Client: I have a nanobody, a single-domain antibody, for a site that mixes two kinds of chemistry. Oily side chains from a helix and a neighbouring strand sit beside acidic groups and an arginine. A binder has to cover the oil without burying a charge that lacks a partner. The target is a DUF5655 domain-containing protein from an unclassified Candidatus Bathyarchaeota archaeon. Numbering is sequential along each chain.

Target sequence: MRERLESLLERYSDIIASVEEFSLVERPGVAVLRLKLNLRDASTLYIREIWVRGRLEAYSYYRIVEGEVSEGWNNARHHPDIRTFPHHKHVGGRVEPLETPSLEAFLEAVRRALEDQAGEVRDRS

Starting nanobody: QVQLVESGGSLVQPGGSLRLSCAASGRTFLIKTMGWFRQAPGKEREFVAAIEWTGGTTNYADSAKGRFTLSRDNTKNTVYLQMNSLKPDDTAVYYCAAKNALRKHTGKYDADYWGQGTQVTVSS

Predicted starting complex, target first:
């Protein structure tokens, strides 16, 4: 698990400034990951995963911009009418379907969001 | 996957000053803590100073407090150790060291990356 995480974070090293917090607790058949990343735009990623017998049982991936939730992905069973239940994302106070729930897809979505922000700022300056 | 290169070691007179630098390269986002240790001939390696990469909190050994200042350049992944009021007892090889944020550390001297060392000699 740790080697795969290191390789994944390296692929996104262009947006990651530092790893602020990391916890990996491993027991037979269970792994619990908690990760807090500082991004180069000063936003923060909160990453939590629970693995049971090699399968991702629960996850929570949140990006916080200036103290506010910008986007959050999780599989908490609170939204039974979403097409991708239990998988969903929170964007702008709305709950939307989430087709590809993975940490890699989340990091890719964040990278794209940061690229769009950089283009927007440059255009307005 | 993180490389550390020290520079700035020299011969100085007692009471003099010296500035060491350590440049990090490679997977530098993995750095949690970066700092300095030293080892004099026939002695065990000892902690000198360290800085937390997030937040910038610094910690100093008692022997360094008030005389040594650790700082960092965020744009170059570099830390500097400013050493003032140098004494013959400060003569040692100074090693840059760093901790990987994704690894567990249980010991005071538990660092993941080490430089080659730079010699500091304080003598008349």
């Amino acid at each position: 698990m740790r080697e795969r995480l290191e390789s994944l974070l390296e692929r996104y090293s262009d947006i990651i400034a530092s790893v602020e917090e990391f916890s990996l607790v491993e027991r037979p058949g269970v792994a619990v990951l908690r990760l807090k990343l500082n991004l180069r735009d000063a936003s923060t990623l909160y990453i939590r995963e629970i693995w049971v017998r090699g399968r991702l049982e629960a996850y929570s991936y949140y990006r916080i911009v200036e103290g506010e939730v910008s986007e959050g992905w999780n599989n908490a069973r609170h939204h039974p009418d979403i097409r991708t239940f239990p998988h969903h994302k929170h964007v702008g106070g709305r709950v939307e379907p989430l087709e590809t729930p993975s940490l890699e897809a989340f990091l890719e979505a964040v990278r794209r969001a940061l690229e769009d922000q950089a283009g927007e700022v440059r255009d307005r300056s | 996957q993180v490389q550390l290169v020290e520079s700035g070691g020299s011969l100085v007179q007692p009471g003099g000053s010296l500035r060491l630098s350590c440049a990090a390269s490679g997977r530098t986002f993995l750095i949690k803590t970066m700092g300095w240790f030293r080892q004099a001939p026939g002695k065990e390696r000892e902690f000198v100073a360290a800085i937390e990469w997030t937040g910038g909190t610094t910690n100093y050994a008692d022997s360094a407090k008030g005389r040594f200042t650790l700082s960092r350049d965020n744009t170059k992944n570099t830390v500097y150790l400013q050493m003032n009021s140098l004494k013959p007892d400060d003569t040692a090889v100074y090693y840059c060291a760093a901790k990987n944020a994704l690894r567990k550390h249980t010991g005071k001297y538990d660092a993941d990356y080490w430089g080659q060392g730079t010699q500091v000699t304080v003598s008349s």

Consultant: One caution first: the structures and the binding effects alike are computed, plausible perhaps, but not measured. The starting design is the first baseline. Its CDR1 residues R27 and F29 meet target helix residues L9, E10 and S13, while CDR2 T54 and CDR3 A101 and L102 reach the strands.

Client: The first design is R27G + K32R + L102R. What do the old residues do?

Consultant: Binder R27 packs against target E10 and forms a salt bridge with it. K32 has no steady target contact. L102 lies against target E6, V19 and F22, and its backbone hydrogen-bonds to R2. The design is predicted to bind much worse, so the baseline stays. The model settles on no reliable placement for the new side chains. A likely problem is the charge that R102 brings to an oily contact, but three mutations share the result.

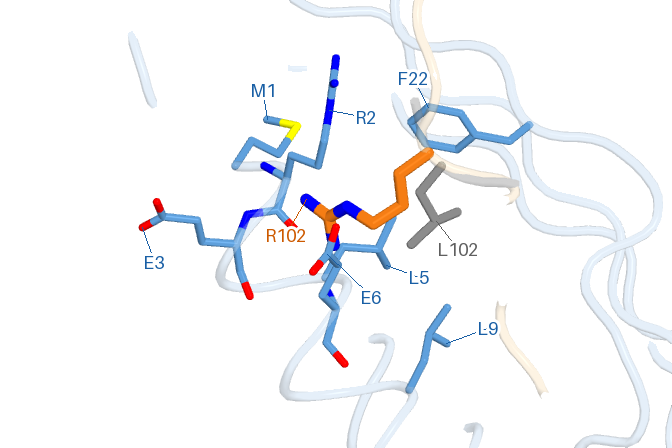
L102R laid onto the earlier design's pose, with the old side chain gray, the new one orange and target residues including R2, E6, L9 and F22 blue. Only one of the repeated predictions is pictured each time, with dashes for its possible hydrogen bonds; the text goes by what most predictions agree on, which may be fewer bonds.

Client: Now R27L + F29L + N100R, on the same baseline.

Consultant: R27 holds target E10 by packing and charge. F29 packs on target L9, E10, S13 and I16, and N100 only grazes E6. The modelled interface deteriorates. L27 still packs on E10 but has no charge to pair with it, and L29 keeps only L9 and S13. R100 does gain a salt bridge with target E6, while the unchanged L102 trades V19 for L5. The new charge pair probably doesn't make up for the contacts lost in CDR1.

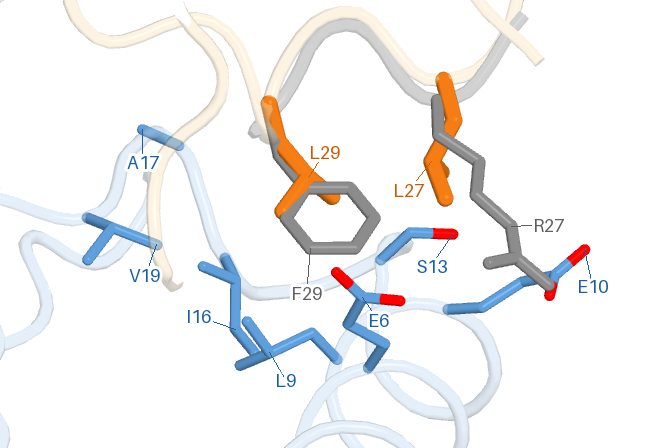
F29L and R27L beside target residues L9, E10, S13 and I16.

Client: What about R27L + T54A + L102Y?

Consultant: Here the E10 salt bridge, the packing of T54 on target E20 and the L102 contacts are all in play. The combination is predicted to destabilize the complex strongly, and the baseline is unchanged. No new contact can be read with confidence. Y102 is bulkier and more polar than leucine, which may suit this spot poorly, though the blame can't be divided among the three mutations.

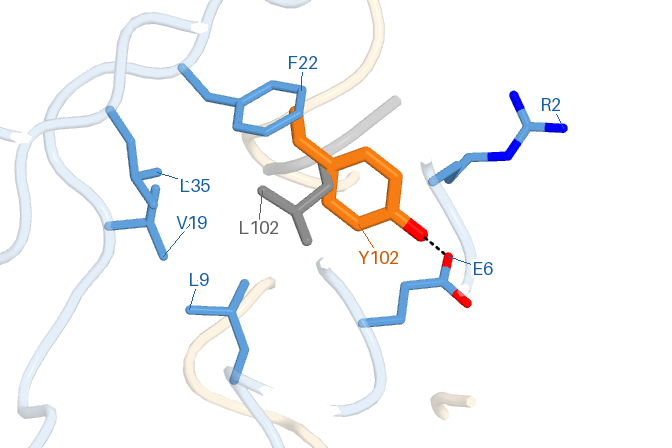
L102Y near target residues R2, E6, V19 and F22.

Client: Next is R27Y + F29L + L102H.

Consultant: Again R27 gives up its bond to target E10, F29 its packing on L9, E10, S13 and I16, and L102 its place against E6, V19 and F22. This design falls far behind in the prediction. The new side chains have no dependable position. Histidine is more polar than leucine, a plausible handicap beside V19 and F22, but the other two changes may matter as much.

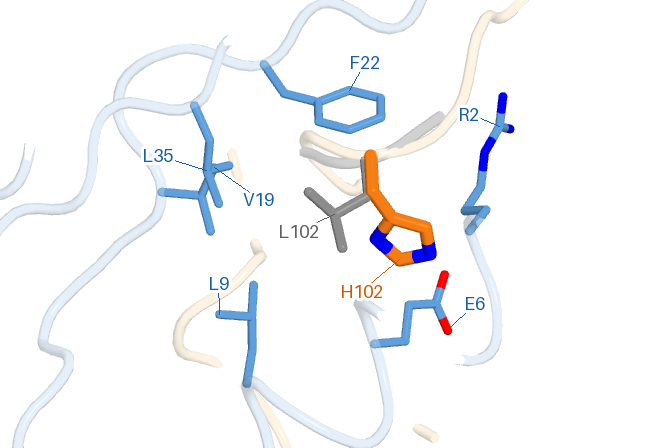
L102H laid onto the earlier design's pose, near target residues R2, E6, V19 and F22.

Client: And R27G + F29L + L102I? That keeps position 102 oily.

Consultant: It changes the same three contact residues, with glycine at 27 removing the side chain altogether. The predicted effect is negative, though not among the largest losses. The modelled pose is too uncertain to say what G27, L29 or I102 touches. Losing the charge that faces target E10 is one likely cost. Whether isoleucine itself is tolerated at 102 remains open.

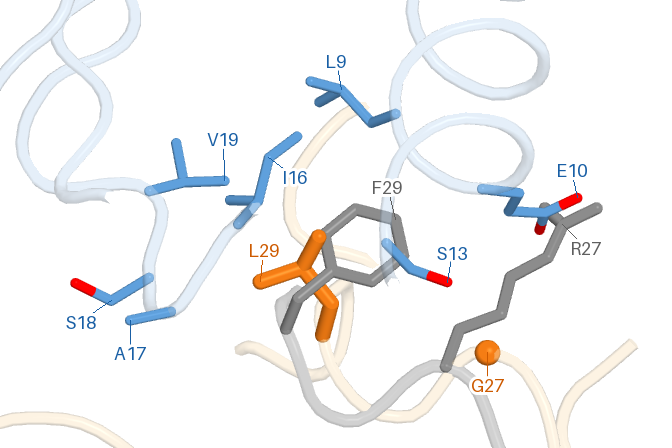
F29L and R27G near target residues L9, E10, S13 and I16.

Client: Now a single mutation, N100L.

Consultant: N100 sits in CDR3 and makes only slight contact with target E6. With leucine there, the design comes out behind in the prediction. L100 finds no steady partner, and the neighbouring L102 shifts from target V19 to L5. An oily side chain has little to offer an acid such as E6, which may be part of the reason.

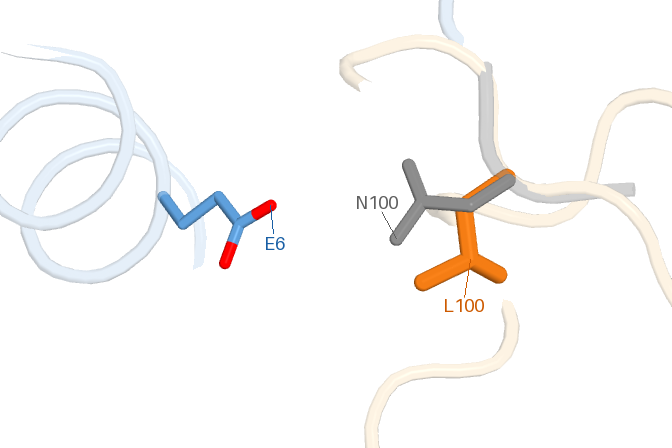
N100L near target residue E6.

Client: L102E, also alone?

Consultant: This tests the leucine that packs on target E6, V19 and F22. The complex is predicted to be much less stable, and with one mutation the loss belongs to position 102. The pose is unreliable, so the fate of E102 is unclear. A negative charge among oily residues and close to the acidic E6 is a likely cause.

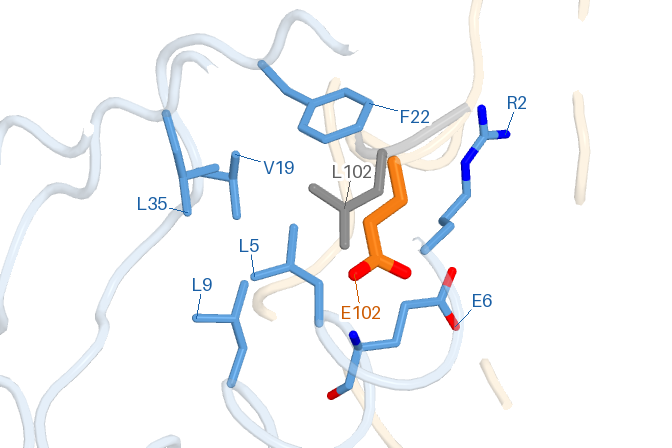
L102E laid onto the earlier design's pose, near target residues R2, E6, V19 and F22.

Client: Then N100Y + A101R + R103S, all in CDR3.

Consultant: N100 touches target E6 lightly, A101 packs on V19, and R103 brushes R2 and E6. The modelled interface deteriorates badly. None of the three new residues has a trustworthy placement. Long, charged R101 is a doubtful replacement for a small alanine against V19, but the design doesn't isolate it.

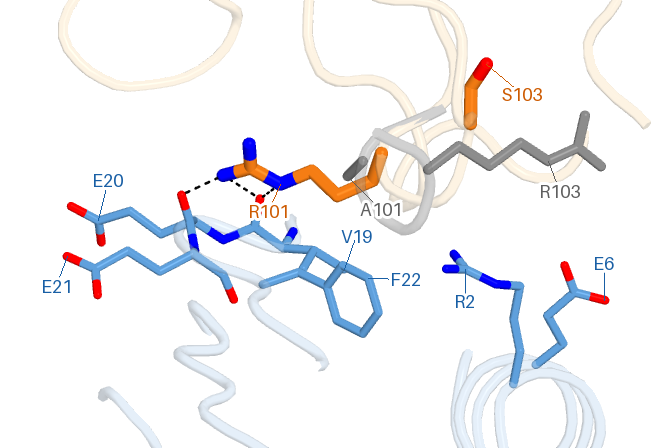
A101R and R103S near target residues R2, E6, V19 and F22.

Client: F29Y, by itself, on what is still the starting design.

Consultant: F29 packs on target L9, E10, S13 and I16. The mutation is predicted to stabilize the complex, and Y29 joins the baseline. Tyrosine still packs on L9, S13 and I16, and its side chain now hydrogen-bonds to the backbone of E10. The backbone at 29 also pairs with that of target V19. The likely gain is a polar group added without giving up the aromatic ring.

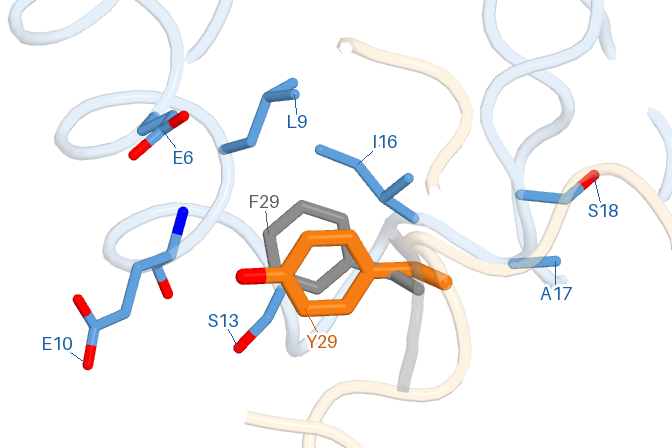
F29Y near target residues L9, E10, S13 and I16.

Client: With Y29 in place, L102A.

Consultant: In this baseline L102 packs on target L9 and F22, and its backbone still hydrogen-bonds to R2. The predicted effect is strongly negative, so leucine stays. The model gives no reliable pose for A102. Alanine is oily too, but probably too small to fill the space against L9 and F22.

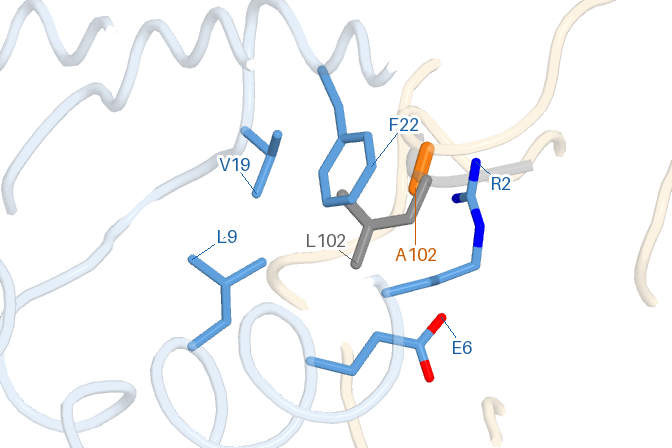
L102A near target residues R2, L9 and F22.

Client: R27K + T54H + L102Q?

Consultant: R27 pairs with target E10. T54 packs on E20 and, in this baseline, hydrogen-bonds to N38. L102 covers L9 and F22. The design is predicted to bind far worse. Its new contacts are uncertain. K27 keeps the positive charge, so the polar Q102 in an oily spot is a likelier culprit, though H54 can't be excluded.

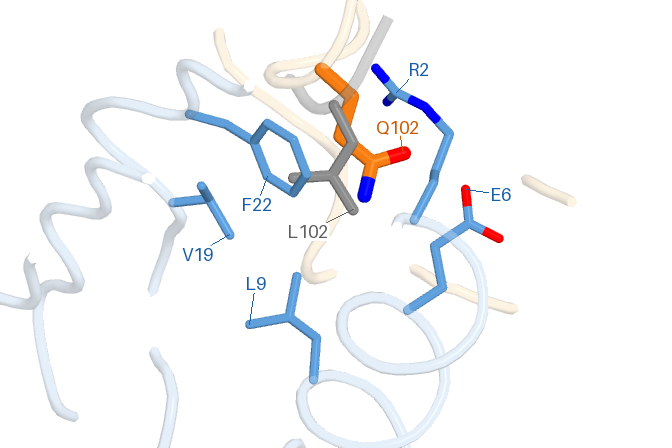
L102Q near target residues R2, L9 and F22.

Client: W53R + T54F + R103T, still on the Y29 baseline.

Consultant: W53 hardly reaches target S18, T54 has its E20 and N38 contacts, and R103 skims R2. This one comes out ahead in the prediction, and all three mutations carry forward. R53 now packs on S18. F54 spreads over S18, V19 and E20, although the hydrogen bond to N38 is gone. T103 touches R2 as lightly as before. The broader aromatic contact in CDR2 is a reasonable explanation, but the three effects aren't separated.

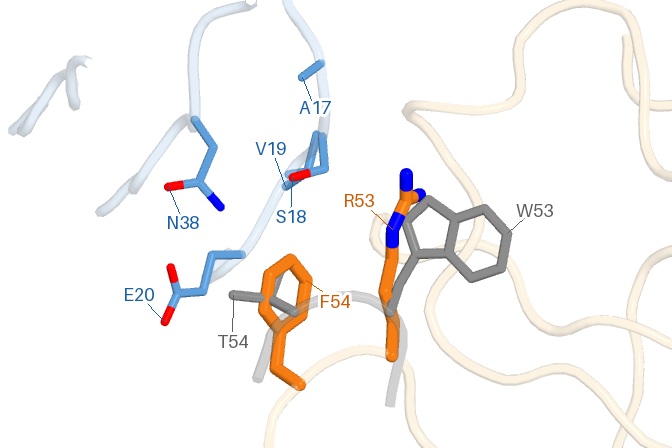
T54F and W53R near target residues S18, V19, E20 and N38.

Client: T33S + K104D + A111F on that new baseline?

Consultant: None of T33, K104 and A111 has a steady contact with the target. The modelled interface improves, and all three mutations are kept. D104 forms a salt bridge with target R2, where the old lysine carried the same charge as that arginine. S33 and F111 still touch nothing steadily. The charge reversal is the likeliest source of the gain, but the contacts can't rule out a share for the other two.

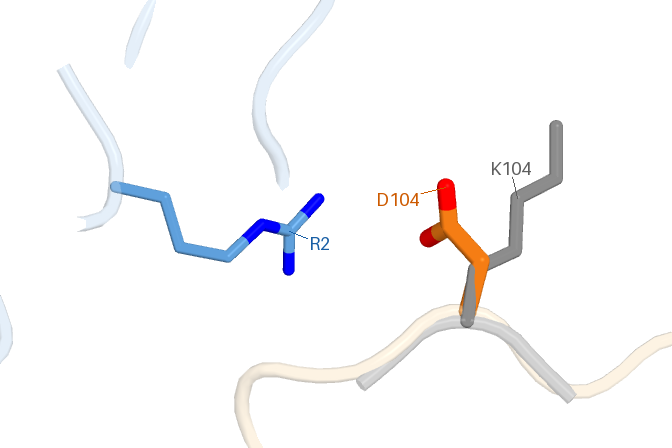
K104D near target residue R2.

Client: R27Q alone, on the updated baseline.

Consultant: R27 still packs on target E10 and holds its salt bridge. With glutamine the complex is predicted to be less stable, so arginine remains. Q27 barely meets E10, and F54 loses its packing on V19. Glutamine is polar but uncharged, which probably explains the weaker hold on an acid.

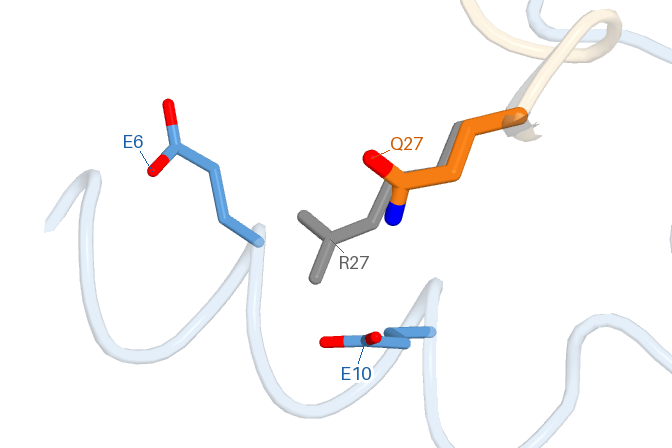
R27Q near target residues E6 and E10.

Client: R27N + Y29K + F54L?

Consultant: These replace the salt bridge to target E10, the tyrosine that packs on L9, S13 and I16 and bonds to E10's backbone, and the phenylalanine over S18, V19 and E20. The prediction puts this design far behind. N27 packs on E10 without a salt bridge. K29 loses L9 and bonds to the backbone of I16 instead, and L54 keeps only E20. Binder L30 gains E6 and L102 gains L5 and E6, but D104 loses its salt bridge with R2. Fewer aromatic and charged contacts probably outweigh those gains.

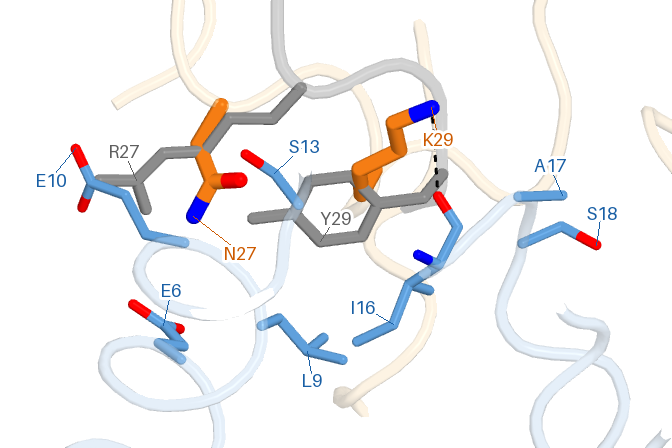
Y29K and R27N near target residues L9, E10, S13 and I16.

Client: And R27L + A101V + L102P?

Consultant: R27 has its E10 salt bridge, A101 packs on target V19, and L102 covers L9 and F22 while its backbone bonds to R2. The predicted effect is heavily negative, and the baseline holds. No placement of the new residues is dependable. Proline has no backbone NH and is more rigid than leucine, so it may fit badly at 102, but L27 also drops a charge and V101 is untested alone.

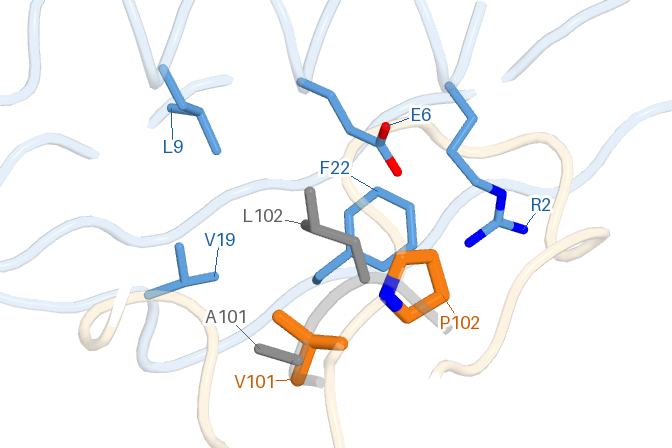
L102P and A101V laid onto the earlier design's pose, near target residues R2, L9, V19 and F22.

Client: So which design stands at the end?

Consultant: The one that adds T33S + K104D + A111F to F29Y and W53R + T54F + R103T. It is predicted to bind far better than the starting design, and its modelled interface is confident.

Best design: QVQLVESGGSLVQPGGSLRLSCAASGRTYLIKSMGWFRQAPGKEREFVAAIERFGGTTNYADSAKGRFTLSRDNTKNTVYLQMNSLKPDDTAVYYCAAKNALTDHTGKYDFDYWGQGTQVTVSS

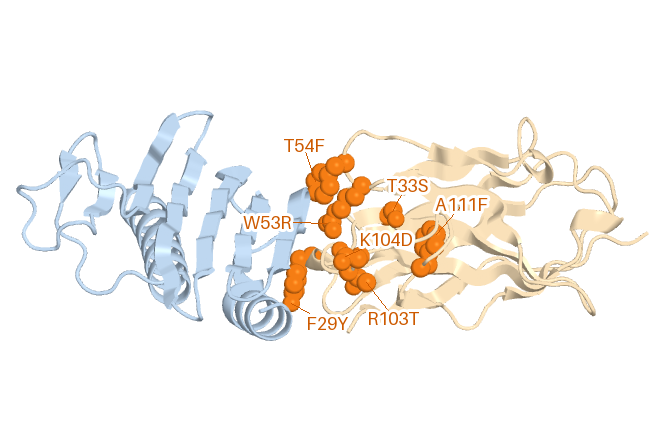
The whole final complex, target pale blue and binder pale orange, with the side chains that differ from the start as orange spheres.

Client: What does this target want from a binder?

Consultant: The predictions favor an oily, leucine-sized side chain at 102, against target L9 and F22. Glutamate and alanine each fail there alone, and every other replacement loses in company, isoleucine included. At 27 they favor arginine facing E10. Glutamine alone loses, while lysine is seen only alongside other changes, so it isn't settled.

At 29, an aromatic ring with a polar group does best. Tyrosine wins alone, whereas leucine and lysine appear only in losing combinations. At 54, phenylalanine over S18, V19 and E20 looks favorable, with R53 beside it on S18, but both arrive together with R103T. An acid at 104 to meet R2 is promising on the same terms, since it comes with two other mutations.

Keep the small A101 against V19, because arginine and valine there appear only in losing sets. Leave N100 alone too: leucine loses by itself, and even an arginine that pairs with E6 sits in a losing design. Above all, avoid putting charge or extra polarity at 102, or taking the charge away from 27.